A mostly helical patch on Csm2, a type III-A CRISPR-associated protein from Haliscomenobacteraceae, sets greasy side chains right beside charged ones. A nanobody binding here has to cover the nonpolar surface without stranding those charges away from water. All structures and binding outcomes below are computational estimates, and none has been measured.

Target sequence: MAYQRQKRGQNEHIQVPDFQKTWIQEGIKGDAITFAEKLGEKLAQERFTTSQIRNFYGELKRIQLKGIASHKSAFHLLRPKLAYAAKRAEKSGGRGANRFKDEIFKAHQAVNIDENGFEDRFQNFCDLCEAILAFHKASGGKD

Starting nanobody: DVQLVESGGGLVQPGGSLRLSCAASESISSNNIMAWYRQGPGEQRELVAVIFARNLIYYADSVKGRFTISRDNAKNMVYLLMSNLRPEDTAVYYCNRLGEPPWGQGTQVTVSS

Backbone model:
Amino acid sequence: MAYQRQKRGQNEHIQVPDFQKTWIQEGIKGDAITFAEKLGEKLAQERFTTSQIRNFYGELKRIQLKGIASHKSAFHLLRPKLAYAAKRAEKSGGRGANRFKDEIFKAHQAVNIDENGFEDRFQNFCDLCEAILAFHKASGGKD
Amino acid sequence: DVQLVESGGGLVQPGGSLRLSCAASESISSNNIMAWYRQGPGEQRELVAVIFARNLIYYADSVKGRFTISRDNAKNMVYLLMSNLRPEDTAVYYCNRLGEPPWGQGTQVTVSS
């Protein structure tokens, strides 16, 4: 325990930039990549695991594969699905699933599924989610 | 079932250059994110570069300014141009969609004086 805390105690302070809805509305840009990198690092530090959100991520991939235009109800249901996953993970003592949920909820809202252009915005949402999880893995995050 | 075949590795002196190629058996233009990983002797596989949708790019700090990722969707190819190679870049390099199975065989890069 002390040895592991000492390695983690390099006094690394991870500041995650604020989410910007324009990443979803207008497209992923370089500052979104910085955001995903820092969030992924923070999630790894907070013991987030991708297994904690398996049902959310599986449903997201299903919607992506089958097409968002015919699956708008499933898209709406991603919110309670992720909320439930974060609540279950909180009972196990991990803070990272709630951080993931809070950021994803902002991005989810920005898709604005009932407005023209939602298909491109949904793709941006998917890209941001995948980038966050990629950087989580790159930062030593566990499944 | 997508097959990913890495090629272009070899033996090179420090300061040299190589271009790695990743060929996919299916169109990779439908994949929004492609990545290069590497695994050095006795090390865990690490992310090197990512090319995101609409060609946004990430590089690991250790390779920034020396490596360039790109893709040619018409040829179903992803590339990694490696310049100013160092002995620390010695590894088996893998092309993958963000760590998702299956992994290819990889291509060996050896940087030795």

Residues are numbered sequentially along each chain, not by an antibody scheme. Each variant is built on and compared with the baseline, the best design so far. The first baseline is the starting nanobody, whose position on the target is uncertain.

## Variant 1: Phe52Thr

Phe52Thr, in CDR2, leaves computed binding about the same, and the baseline stays. Neither design docks convincingly, so trading the ring for a small polar group says little about this position.

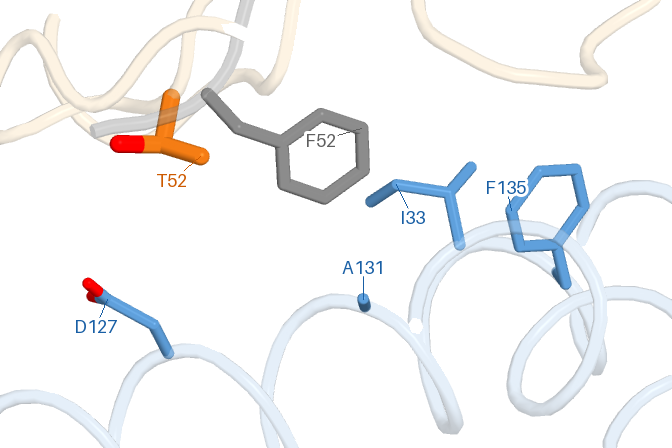
Phe52Thr near target Ile33, Asp127, Ala131 and Phe135, with the old side chain gray, the new one orange and the target's residues blue. Only one of the repeated predictions is pictured each time, with dashes for its possible hydrogen bonds; only those that persist from model to model count as bonds in the text.

## Variant 2: Ala53Ser

With Ala53Ser, also in CDR2, computed binding goes up. The nanobody now takes a defined position, and the new hydroxyl hydrogen-bonds to target Glu130. A methyl group cannot make that bond, which plausibly helps anchor the loop. Ser53 is carried forward.

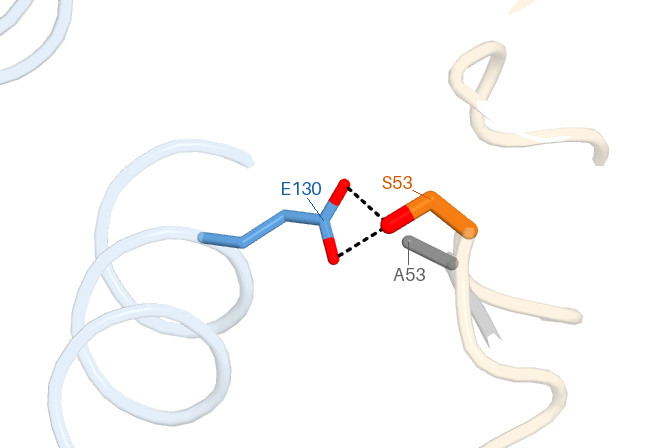
Ala53Ser beside target Glu130, with the old binder laid onto the new pose.

## Variant 3: Phe52Trp

Phe52Trp is predicted to bind worse. In the baseline, Phe52 rests against target Glu130, Ala131 and Ala134, whereas the variant has no reliable placement. The larger indole may not fit so close to the helix.

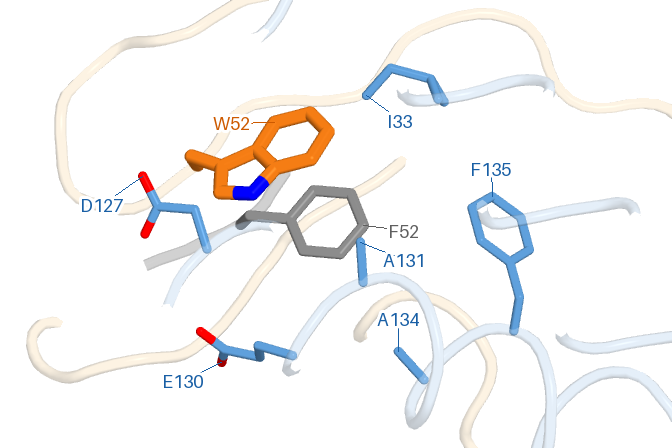
Phe52Trp among target Ile33, Asp127, Glu130, Ala131, Ala134 and Phe135.

## Variant 4: Asn55Asp and Ile57Leu

Together, the CDR2 edits Asn55Asp and Ile57Leu raise computed binding, and both enter the baseline. Position 55 makes no lasting target contact before or after, while position 57 goes from none to grazing target Ile33. These contacts do not explain the gain, and neither edit can be credited alone.

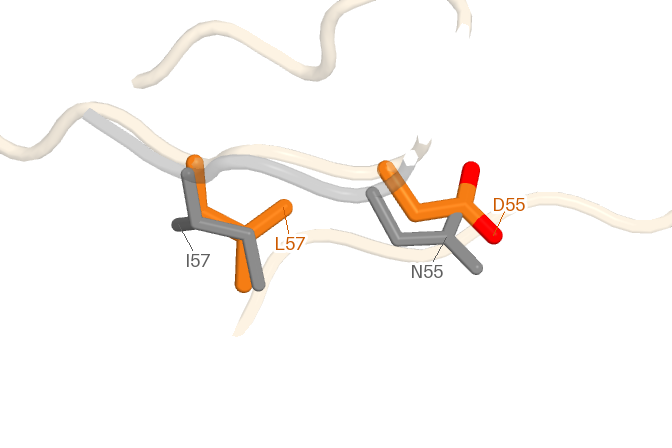
Asn55Asp and Ile57Leu, with no target residue close enough to draw.

## Variant 5: Ser53Arg

Computed binding goes down with Ser53Arg. Ser53 makes two hydrogen bonds to target Glu130, one involving backbone; arginine instead forms salt bridges with target Asp127 and Glu130. The nanobody shifts, and its Phe52 leaves target Glu130, Ala134 and Phe135 for Ile33, while its Arg54 gains a hydrogen bond to target Asn124. The long side chain seems to buy charge pairing at the cost of packing.

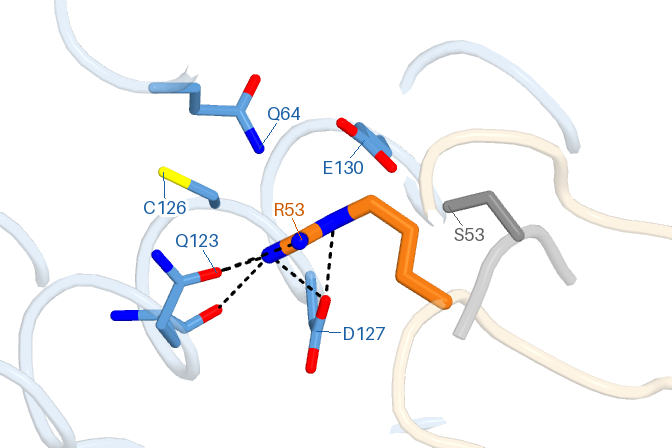
Ser53Arg near target Gln64, Gln123, Cys126, Asp127 and Glu130.

## Variant 6: Ser53Tyr

Ser53Tyr is predicted to bind far worse, and the docking becomes uncertain. Tyrosine keeps a hydroxyl but carries it beyond a bulky ring, probably too far out to reproduce serine's bonds to target Glu130.

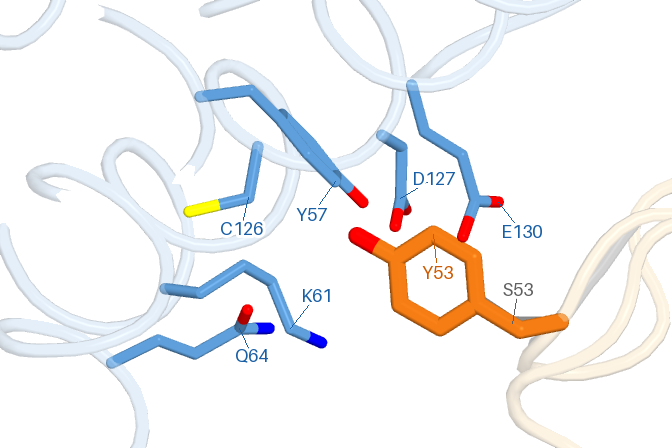
Ser53Tyr laid onto the baseline pose, near target Tyr57, Lys61, Asp127 and Glu130.

## Variant 7: Ser53Asp

Ser53Asp sends computed binding sharply down, leaving no dependable pose. Aspartate is short, but it replaces a hydrogen-bond donor with a negative charge that target Glu130 would likely repel.

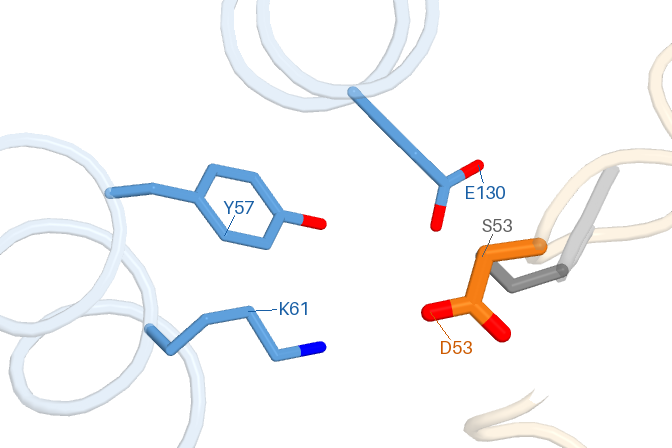
Ser53Asp laid onto the baseline pose, near target Tyr57, Lys61 and Glu130.

## Variant 8: Arg54Lys

For Arg54Lys, in CDR2, predicted binding is much worse. Arg54 lies against target Asp127 and forms a salt bridge with it; with lysine, the nanobody cannot be placed reliably. Since the charge is unchanged, arginine's reach and flat, multi-donor guanidinium probably matter.

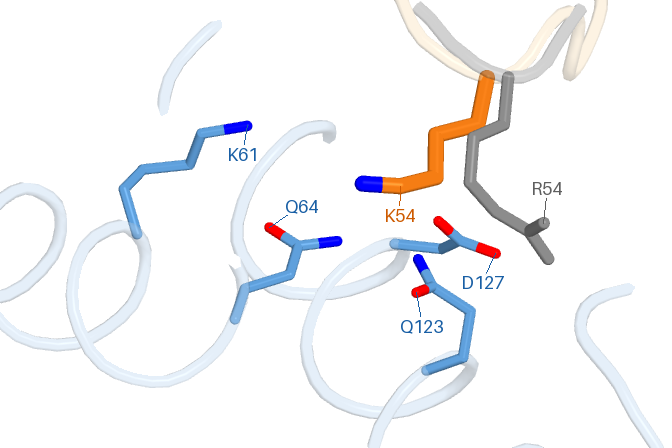
Arg54Lys laid onto the baseline pose, near target Lys61, Gln64, Gln123 and Asp127.

## Variant 9: Phe52Ser

Computed binding drops steeply with Phe52Ser, and no clear pose remains. Serine is presumably too small and polar to cover target Glu130, Ala131, Ala134 and Phe135 as the ring does. The earlier threonine edit may have been neutral because that baseline had no settled interface to lose.

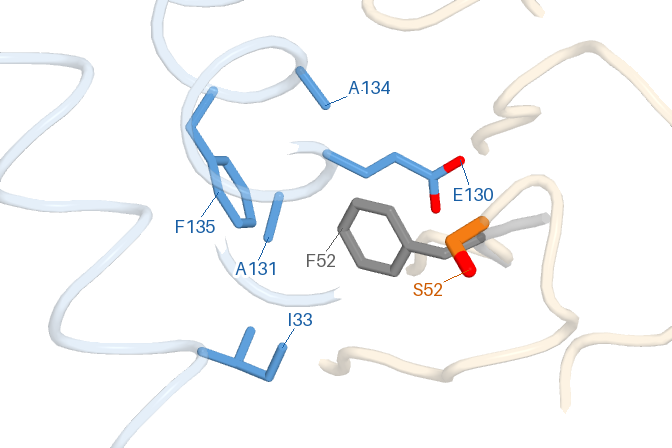
Phe52Ser laid onto the baseline pose, near target Glu130, Ala131, Ala134 and Phe135.

## Variant 10: Phe52Trp and Leu57Ala

The pair Phe52Trp and Leu57Ala is predicted to bind worse. Trp52 lies against target Asp127 instead of phenylalanine's patch, and Ala57 loses the light touch on target Ile33. As the nanobody moves, its Ser53 loses the backbone hydrogen bond to target Glu130, and its Arg54 and Leu56 stop packing against target Asp127. This fits the result for tryptophan alone, though Ala57 may contribute.

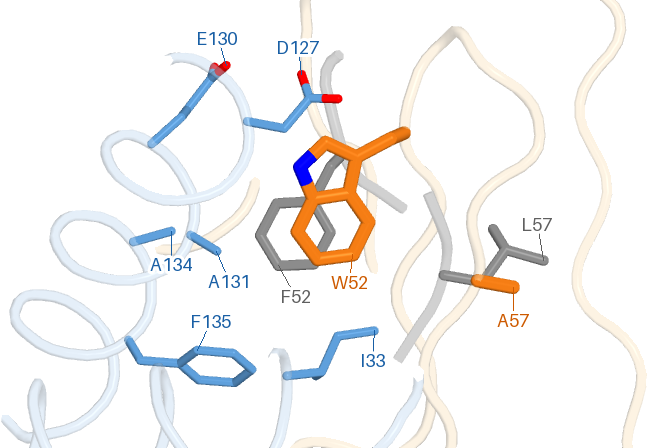
Phe52Trp and Leu57Ala, with target Ile33, Asp127, Glu130, Ala131, Ala134 and Phe135.

## Variant 11: Ile33Arg

Ile33Arg, in the nanobody's CDR1, lowers computed binding. The isoleucine sits against target Glu130 and Ala134, which arginine only brushes. The pose shifts, and binder Glu100 loses its salt bridge to target Lys137. Compact packing appears more useful here than a positive charge near the glutamate.

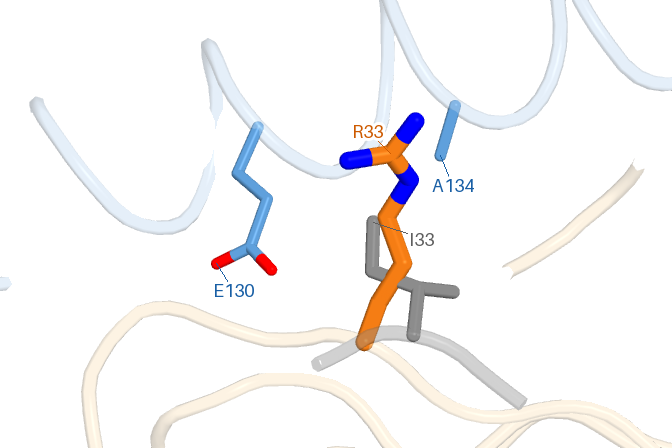
Binder Ile33Arg beside target Glu130 and Ala134.

## Variant 12: Phe52His

Phe52His is predicted to bind far worse, with no trustworthy placement. Histidine keeps a flat ring, but a smaller, more polar one, likely a poor match for target Ala131, Ala134 and Phe135.

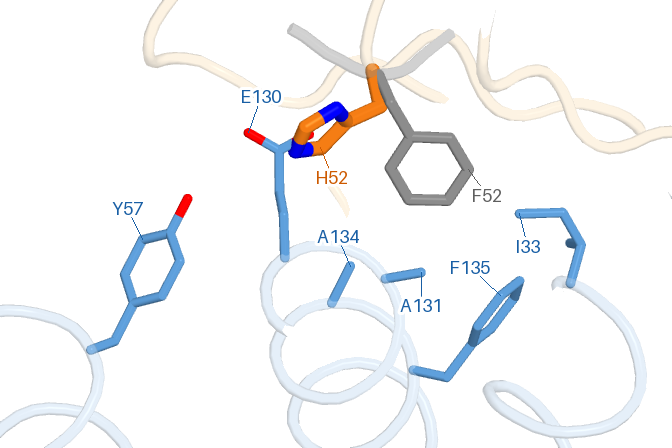
Phe52His laid onto the baseline pose, near target Glu130, Ala131, Ala134 and Phe135.

## Variant 13: Leu98Phe

With Leu98Phe, in CDR3, computed binding goes up by a large margin. Leucine reaches only target Ala134, while phenylalanine spans Ala134, Phe135 and Ala138. Binder Phe52 gives up target Glu130 and Ala134, but the wider nonpolar coverage apparently outweighs that. Phe98 joins the baseline.

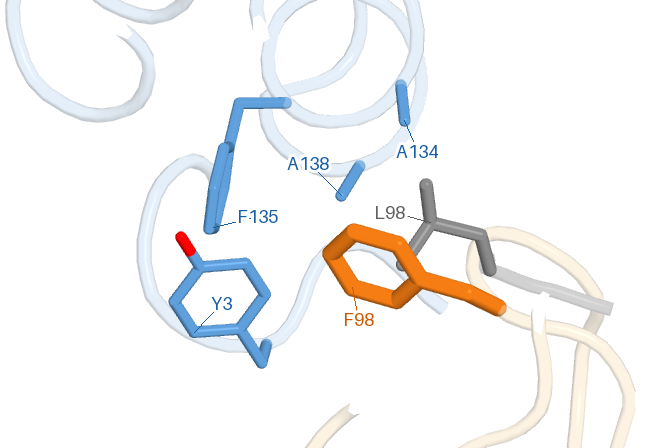
Leu98Phe near target Tyr3, Ala134, Phe135 and Ala138.

## Variant 14: Arg54Tyr and Phe98Ile

Combining Arg54Tyr with Phe98Ile makes predicted binding much worse, and the pose is no longer well defined. Tyrosine cannot replace the salt bridge of Arg54, which lies along target Gln123 and Asp127, and isoleucine offers less surface than Phe98. Either edit, or both, could be responsible.

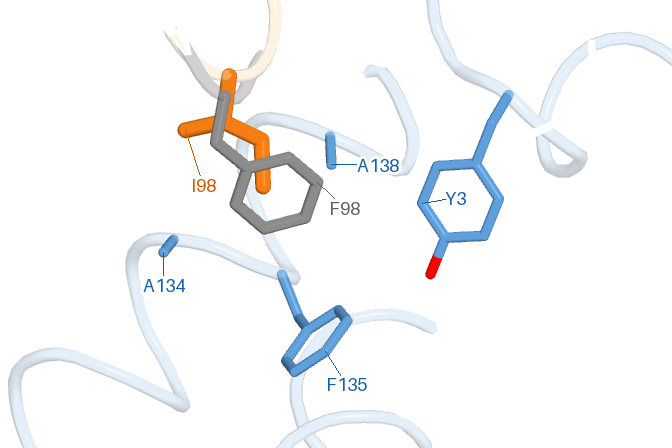
Phe98Ile laid onto the baseline pose, near target Tyr3, Ala134, Phe135 and Ala138.

## Variant 15: Phe98Trp

Computed binding falls a long way with Phe98Trp. The indole keeps target Ala134 but trades Phe135 and Ala138 for Tyr57, Glu130 and Leu133. It seems too large for the spot phenylalanine occupies, and its new neighbours do not compensate.

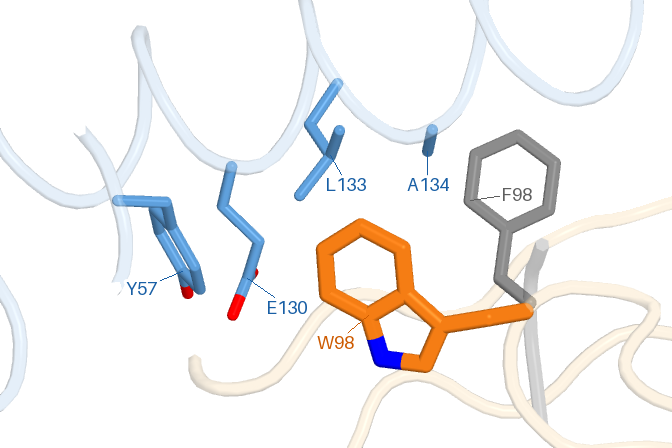
Phe98Trp with target Tyr57, Glu130, Leu133 and Ala134, the old binder laid onto the new pose.

## Variant 16: Leu56Ile and Gly99Tyr

Leu56Ile in CDR2 plus Gly99Tyr in CDR3 is predicted to bind worse. Ile56 keeps leucine's contacts with target Ile28 and Asp127 and adds Ile33. Tyr99 presses against target Lys137 and Ala138, which glycine only skims. The added contacts do not account for the decline, and the two edits cannot be separated.

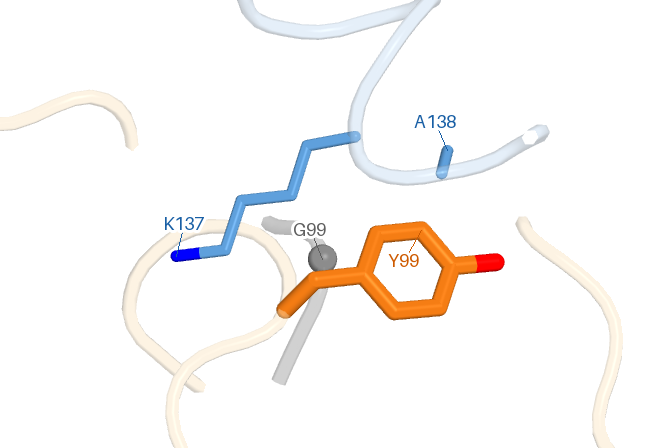
Gly99Tyr beside target Lys137 and Ala138.

## Variant 17: Phe52Tyr

Phe52Tyr takes computed binding far down and leaves the docking in doubt. In this baseline, Phe52 nestles against target Ala131 and Phe135. The only addition is a hydroxyl, suggesting there is no room or polar partner at the ring's tip.

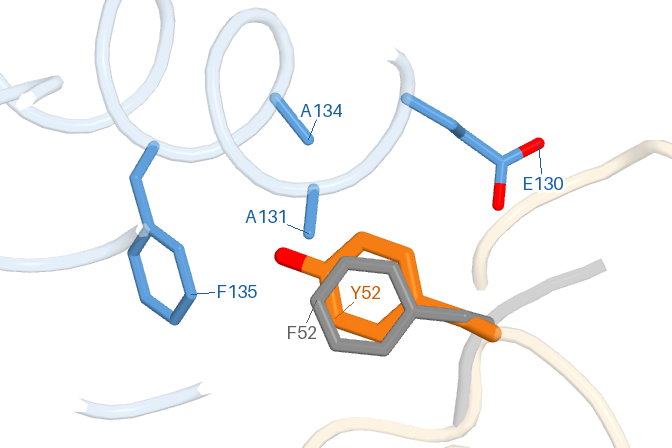
Phe52Tyr laid onto the baseline pose, near target Glu130, Ala131, Ala134 and Phe135.

## Variant 18: Leu57Arg and Gly99Ala

Computed binding holds roughly level with Leu57Arg and Gly99Ala, so neither is kept. Arg57 grazes target Ile33 just as leucine does, consistent with a peripheral position. Ala99 sits more closely against target Lys137 and Ala138 than glycine, without evident benefit to the pair.

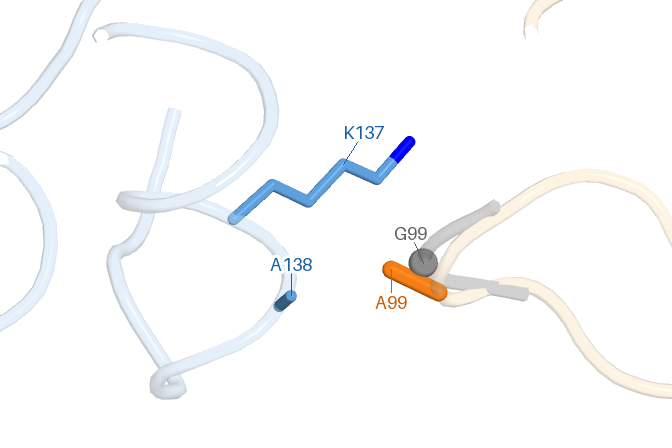
Gly99Ala beside target Lys137 and Ala138.

## What the target favors

The best design is variant 13, carrying Ala53Ser, Asn55Asp, Ile57Leu and Leu98Phe. It is predicted to bind far better than the start, though its modelled interface is only moderately confident.

Final nanobody: DVQLVESGGGLVQPGGSLRLSCAASESISSNNIMAWYRQGPGEQRELVAVIFSRDLLYYADSVKGRFTISRDNAKNMVYLLMSNLRPEDTAVYYCNRFGEPPWGQGTQVTVSS

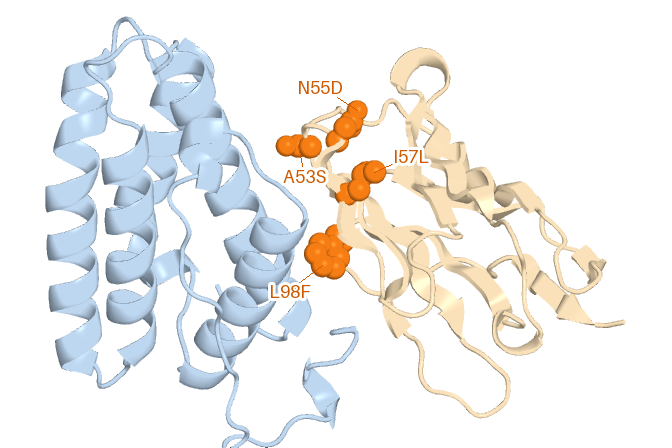
The whole final complex, with the target pale blue, the binder pale orange and the side chains that differ from the start as orange spheres.

The predictions favor phenylalanine at binder positions 52 and 98, together covering target Ala131, Ala134, Phe135 and Ala138. Beside them, the target's acids are best met by a small donor, binder Ser53, at Glu130 and by a guanidinium, binder Arg54, at Asp127. Binder Ile33 adds compact packing against target Glu130.

Other modelled contacts are never tested in isolation. Binder Leu56 rests on target Ile28 and Asp127, and binder Glu100 pairs with target Lys137. Binder Tyr58 lies against target Ile33, Glu37 and Phe135, hydrogen-bonding to the glutamate.

On the binder, the predictions argue against tryptophan at 52 or 98, polar replacements at 52 once the pose is established, bulk or negative charge at 53, lysine at 54 and arginine at 33. They favor side chains of the right size and shape over extra contacts or charge pairs that displace the existing ones.